The starting design is an 89-residue minibinder set against an MFS transporter from Effusibacillus; the target sequence shown may be just one domain of that protein.

Target sequence: MGQVRGFFEYKILPEKRAAYLRWSPQWKQLMRAAGLDDFAVLESNQRPNQFLETFTVESIGQYESIVQGLTQQAAYRELRARLDELLEGGRERMKIWFFTEMC

Starting design: GRLPLNPDDRRLLELIREARAVAREPPSDAAFAEIGRIAAEGIAVWRRVRDPDPRRYSRGFHYLEEILEIQGSMNDDERAWRRARASGL

Folding the sequences together gives this model.
Amino acid sequence: MGQVRGFFEYKILPEKRAAYLRWSPQWKQLMRAAGLDDFAVLESNQRPNQFLETFTVESIGQYESIVQGLTQQAAYRELRARLDELLEGGRERMKIWFFTEMC
Amino acid sequence: GRLPLNPDDRRLLELIREARAVAREPPSDAAFAEIGRIAAEGIAVWRRVRDPDPRRYSRGFHYLEEILEIQGSMNDDERAWRRARASGL
């Protein structure tokens, strides 16, 4: 049974690190409430301020549905806009990856 | 270096521009219907080209997300607009 693991990768402006660390618990709470029960935020041990969000979904389609619901929430849009201010290179540089679990 | 835009990326960018334009219009039944159409087309475009290349997938998702955020904001505006009209009766 292949679940899908999703990843969001991005870098935070070094001068915005403290703001990001205040932001990320709120984001985690929102993502988990939306159904990403194992949502977590990780920082690279090799690249300071390089972060990876991780989560599991049944399919990319399920993730799409979760995002459609999230974008309807003012709380989501407010938090998402705050992240844009923290990102090195802006929203355009964020990467999303999906991998099917094979074992 | 940025990947070249394919036709679907270009269409999603056009839809963002259209969404932004309709969001600037005065509230009306037509404007709220139009943002719904734009969002539905954006979803359909992104679903058709769901590309396993992570760079294209990320860019397309980013474009779709922006369209959906505009729609969400306008849906809030629609509810407020309709409430105000009902209260005026």

The binder's third helix provides most of the interface. Near its start, Y57 and F61 lie against hydrophobic target residues, and S58 hydrogen-bonds to the backbone of target I96. Further along, L68 rests against target Q68 and T71, while the acidic E65, E69 and D76 pair with target arginines. The second helix reaches target E64 and Q68.

All structures and binding effects described here are computed, not measured. Each candidate carries substitutions in the binder and is compared with the incumbent, the best design so far.

## Candidate 1: position 72

Changing G to Y at position 72 gives a design predicted to bind much more weakly. The glycine only grazes target T71, Q72 and R77. Tyrosine presses against the first two, while the second helix loses contacts with target E64 and Q68. The ring probably needs more room than this spot offers.

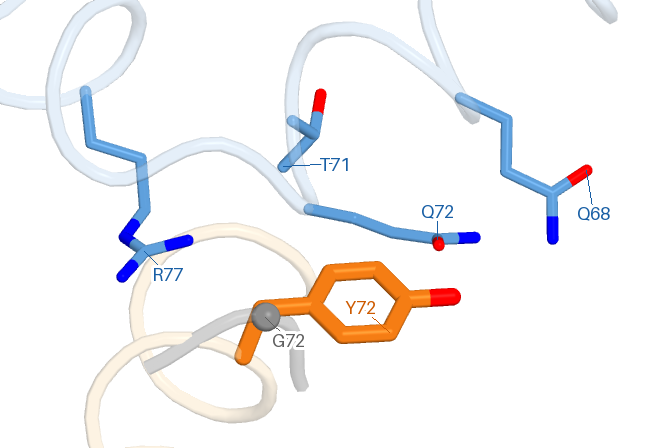
G to Y at position 72 beside target Q68, T71, Q72 and R77, with the old side chain gray, the new one orange and target residues blue. The close-ups each come from a single predicted structure, whose polar contacts are dashed; some don't hold up in repeat predictions, and the text doesn't count them.

## Candidate 2: positions 58, 62, 68 and 75

This candidate combines S to Y at position 58, H to E at 62, L to S at 68 and N to T at 75, and it scores far below the incumbent. The original residues all meet the target, at K95 and I96, R91, Q68 and T71, and Q72 respectively. The variant cannot be placed reliably, and no single substitution can be blamed.

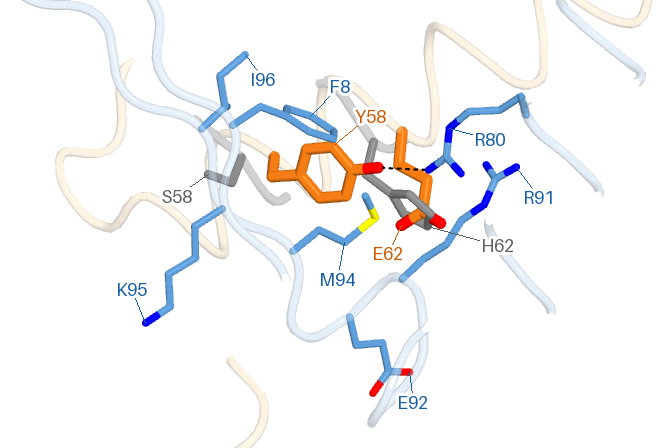
S to Y at position 58 and H to E at 62, near target R91, M94, K95 and I96.

## Candidate 3: position 65

With E to T at position 65, the design is predicted to bind more tightly and becomes the incumbent. Glutamate formed salt bridges with target R80 and R91 and a hydrogen bond with Y76; threonine only brushes this area. Binder Y57 gains a hydrogen bond to target E64 and binder H62 reaches target F8, though second-helix contacts are lost, as in candidate 1. Burying a charge means stripping away its water, so a small neutral residue may cost less here and let the helix settle.

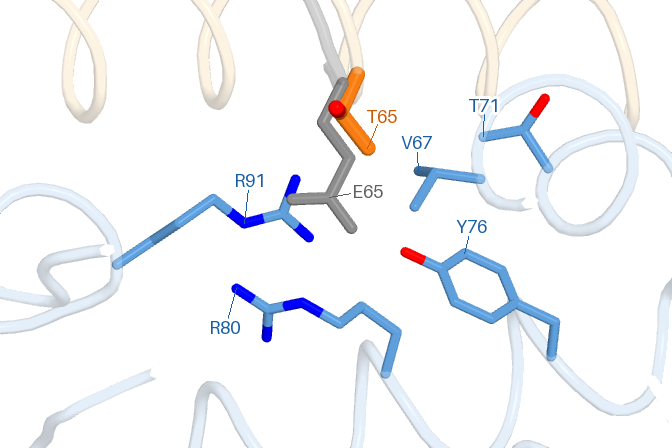
E to T at position 65, with target V67, T71, Y76, R80 and R91.

## Candidate 4: position 46

Substituting W to F at position 46 scores above the incumbent and is carried forward with T65. Both rings lie against target E64, and the only other difference is that binder F61 loses contact with that residue. The contacts do not explain the gain.

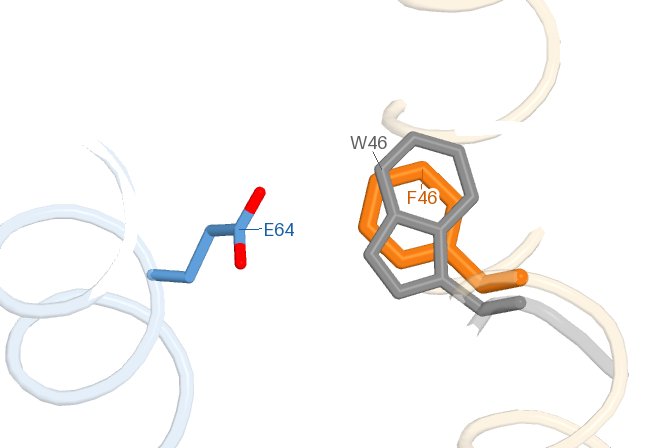
W to F at position 46, beside target E64.

## Candidate 5: positions 2, 50, 68 and 76

Here the substitutions are R to N at position 2, R to L at 50, L to R at 68 and D to S at 76. Together they score below the incumbent. Leucine cannot keep the salt bridge R50 made with target E64, and serine reduces the salt bridge with target R77 to a hydrogen bond. Arginine at 68 gains a hydrogen bond to target Q68, but the backbone bond to Q72 goes. Position 2 has no lasting contact either way. The lost charge pairs are plausible causes, though neither is tested alone.

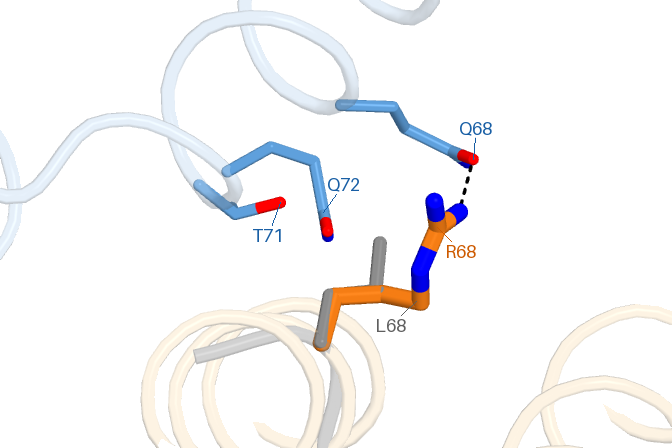
L to R at position 68, with target Q68, T71 and Q72.

## Candidate 6: position 62

H to N at position 62 leaves predicted binding about the same. Histidine lay against target F8, R91 and M94 and hydrogen-bonded to the M94 backbone. Asparagine gives up the packing, but its amide bonds to the backbones of both R91 and M94. The trade appears even, and the incumbent stays.

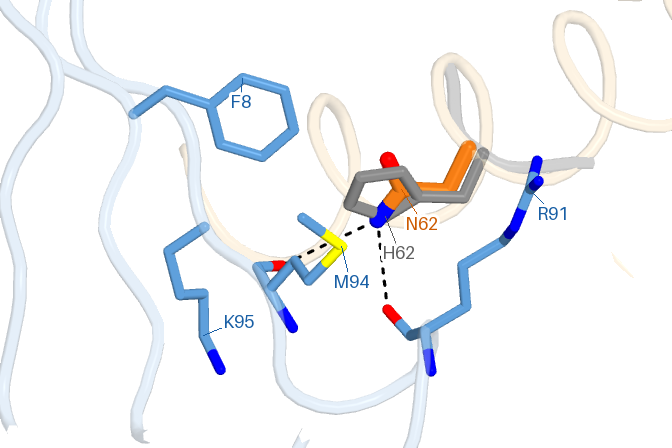
H to N at position 62, among target F8, R91, M94 and K95.

## Candidate 7: positions 36, 43, 68 and 76

The combination of G to R at position 36, I to R at 43, L to Y at 68 and D to S at 76 scores level with the incumbent and is not kept. The new arginines have little or no contact with the target. Tyrosine covers target Q68 and T71 as leucine did, without the backbone bond to Q72. Serine again replaces the salt bridge to target R77 with a hydrogen bond, so that pairing may be dispensable, unless other changes compensate.

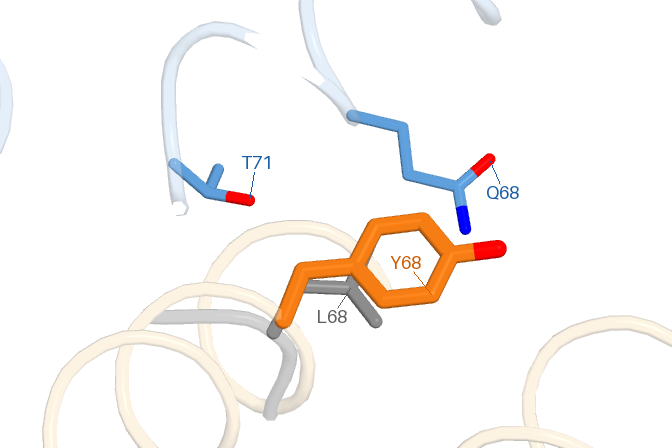
L to Y at position 68, with target Q68 and T71.

## Candidate 8: position 29

Predicted binding is essentially unchanged by D to P at position 29. Neither residue keeps any contact with the target from this second-helix site, which probably explains the indifference. The aspartate stays.

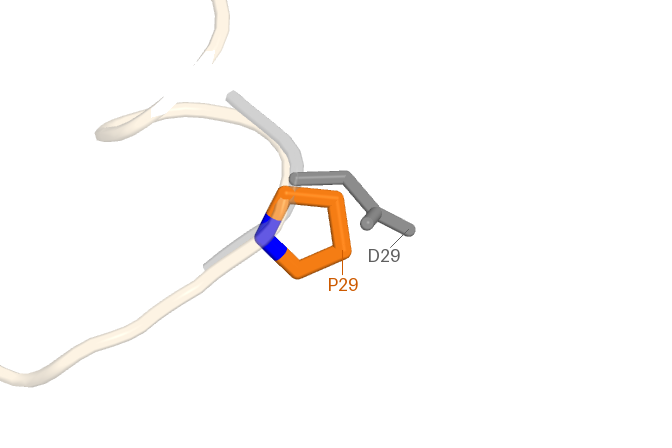
D to P at position 29, with no target residue near enough to draw.

## Candidate 9: position 72

G to Q at position 72 scores far below the incumbent. Glutamine lies against target T71, Q72 and R77, which glycine hardly reached, but binder L68 loses its hold on target Q68 and Q72, and binder H62 its bond to target M94. A flexible polar side chain thus fares like the aromatic one, suggesting that the helix needs glycine's small size to sit close.

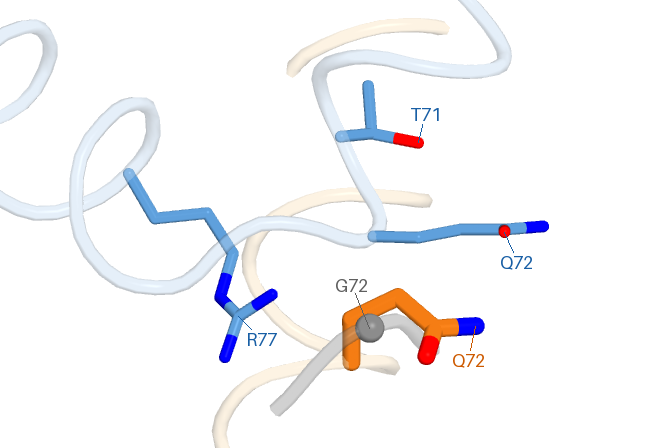
G to Q at position 72, facing target T71, Q72 and R77.

## Candidate 10: position 68

After L to I at position 68, the design is predicted to bind more weakly. Isoleucine still meets target Q68 and T71, but hydrogen bonds to target Q72 from this position's backbone and from binder Q71 disappear. Isoleucine branches closer to the backbone and may fit the helix less comfortably. The same bonds vanish in candidate 7 without a net penalty, so their loss may not be the whole explanation.

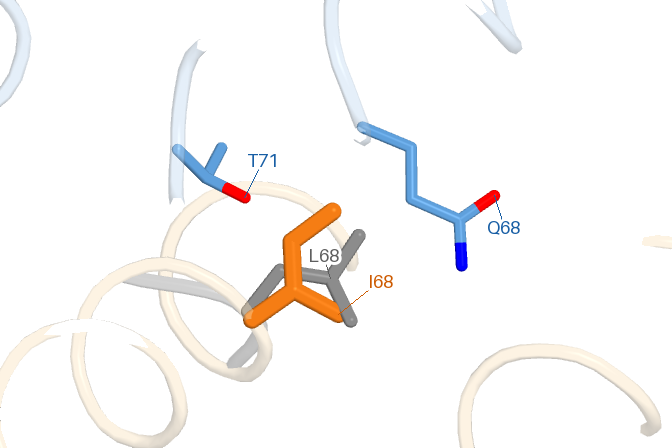
L to I at position 68, against target Q68 and T71.

## Candidate 11: position 58

The design with S to G at position 58 scores below the incumbent. Serine hydrogen-bonded to the backbone of target I96, in a strand, whereas glycine merely skims that residue. Backbone-mediated bonds at binder positions 62 and 68 go too. The serine hydroxyl likely anchors this end of the helix, and glycine may also loosen the helix itself.

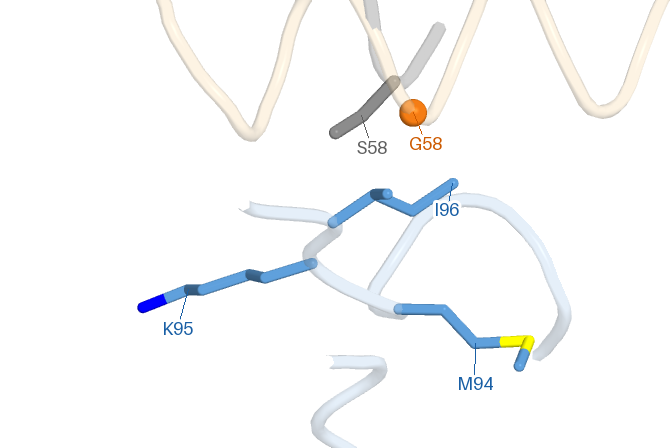
S to G at position 58, near target M94, K95 and I96.

## Candidate 12: positions 62, 66, 69 and 72

H to F at position 62, E to N at 66, E to D at 69 and G to R at 72 are together predicted to bind far more weakly. No dependable binding arrangement emerges. Phenylalanine cannot make histidine's side-chain hydrogen bond, and aspartate has less reach than E69, which paired with target R91. E66 had little contact to lose. Bulk at 72 is a likely contributor, given the earlier candidates, but is not isolated here.

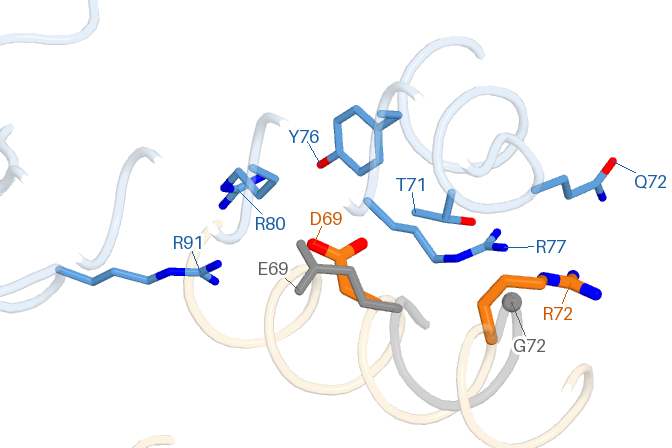
E to D at position 69 and G to R at 72, near target T71, Q72, R77 and R91.

## Candidate 13: position 63

Y to K at position 63 makes no appreciable difference to predicted binding. Neither side chain engages the target consistently, so lysine finds no stable partner despite the nearby target E92. Tyrosine remains.

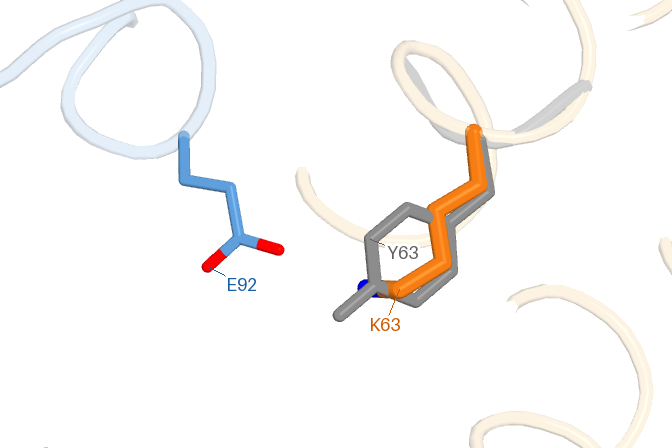
Y to K at position 63, near target E92.

## Candidate 14: positions 58, 66, 68 and 69

This candidate makes S to G at position 58, E to M at 66, L to F at 68 and E to R at 69, and scores far below the incumbent. Its placement on the target is too uncertain to read contacts from. Glycine at 58 was already unfavorable alone, and arginine at 69 would put positive charge where glutamate met target R77 and R91. Repulsion is plausible, but the effects cannot be separated.

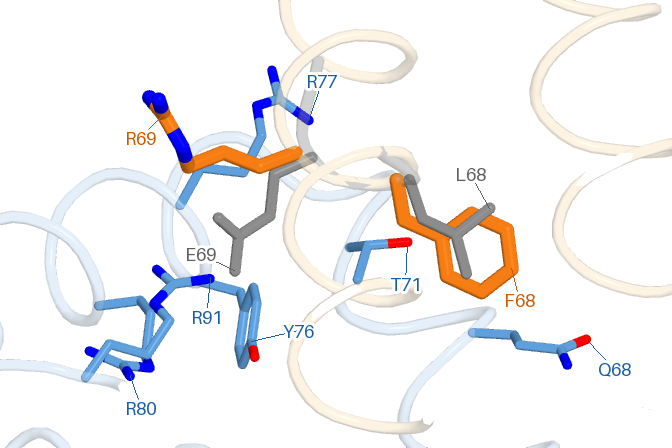
E to R at position 69 and L to F at 68, laid onto the earlier design's pose beside target Q68, T71, R77 and R91.

## Candidate 15: positions 9, 52, 62 and 89

With D to E at position 9, P to A at 52, H to N at 62 and L to Q at 89, the design is predicted to bind more tightly and becomes the incumbent. Of these, only position 62 holds contact with the target. Asparagine again bonds to the backbones of target R91 and M94, now also resting against R91, and binder Y63 gains a hydrogen bond to target E92. Since N62 alone was neutral, the credit belongs to the combination, perhaps through indirect effects on the binder's shape.

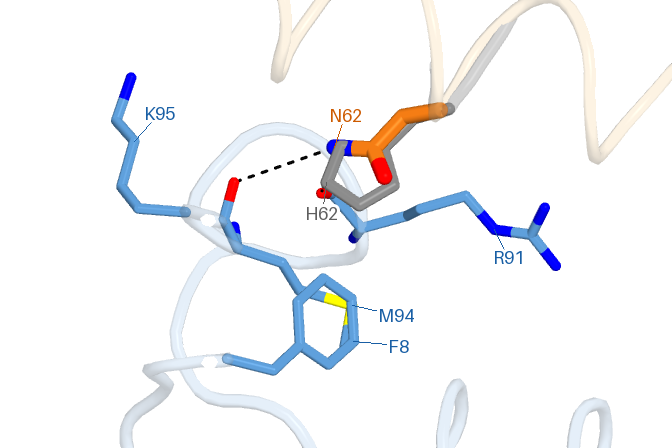
H to N at position 62, with target F8, R91, M94 and K95.

## Candidate 16: position 57

Y to F at position 57 scores on a par with the incumbent and is not adopted. Phenylalanine keeps the contacts with target I60, E64, I96 and F98, losing only the hydrogen bond to E64. The ring appears to matter more than the hydroxyl.

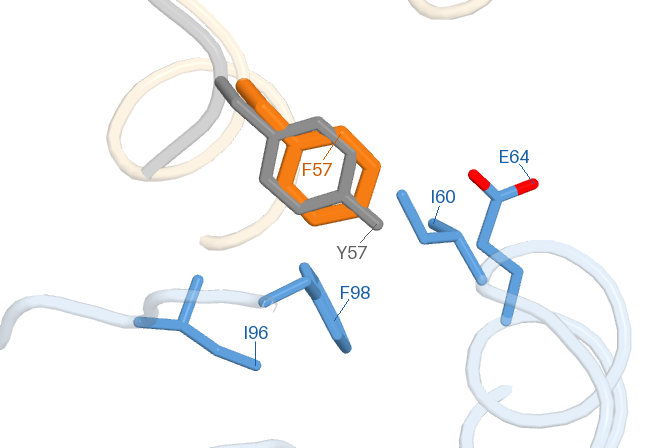
Y to F at position 57, among target I60, E64, I96 and F98.

## What the target wants

The best design is candidate 15, which carries E9, F46, A52, N62, T65 and Q89. It scores far above the start, and its predicted interface is confident.

Final design: GRLPLNPDERRLLELIREARAVAREPPSDAAFAEIGRIAAEGIAVFRRVRDADPRRYSRGFNYLTEILEIQGSMNDDERAWRRARASGQ

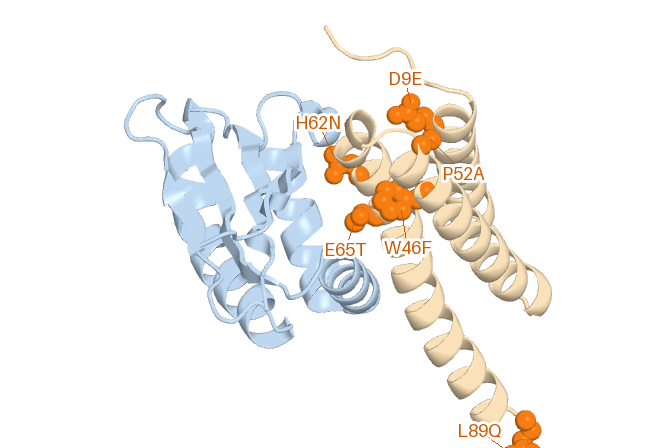
The final complex, with the target pale blue, the binder pale orange and side chains that differ from the start as orange spheres.

The predictions favor a third helix that sits close to the target. At one end it needs hydrophobic cover: tyrosine or phenylalanine at 57, with F61, never varied, against target Y63, E64 and V67. Serine at 58 and asparagine or histidine at 62 supply hydrogen bonds to the target's backbone. Further along, the predictions prefer threonine to glutamate at 65, leucine to isoleucine at 68, and glycine at 72. On the second helix, phenylalanine is preferred to tryptophan at 46.

The best design also pairs binder E69 and D76 with target R91 and R77, and binder R50 and R2 with target E64 and E92, while binder N75 hydrogen-bonds to target Q72. None of these positions is tested alone, so keeping them is a cautious default.

The predictions argue against bulk at 72, removing the serine at 58, and changing several central contacts at once. Extra contacts are no guarantee of tighter predicted binding: filling the space at 72 scores far lower, while giving up the salt bridges at 65 scores higher.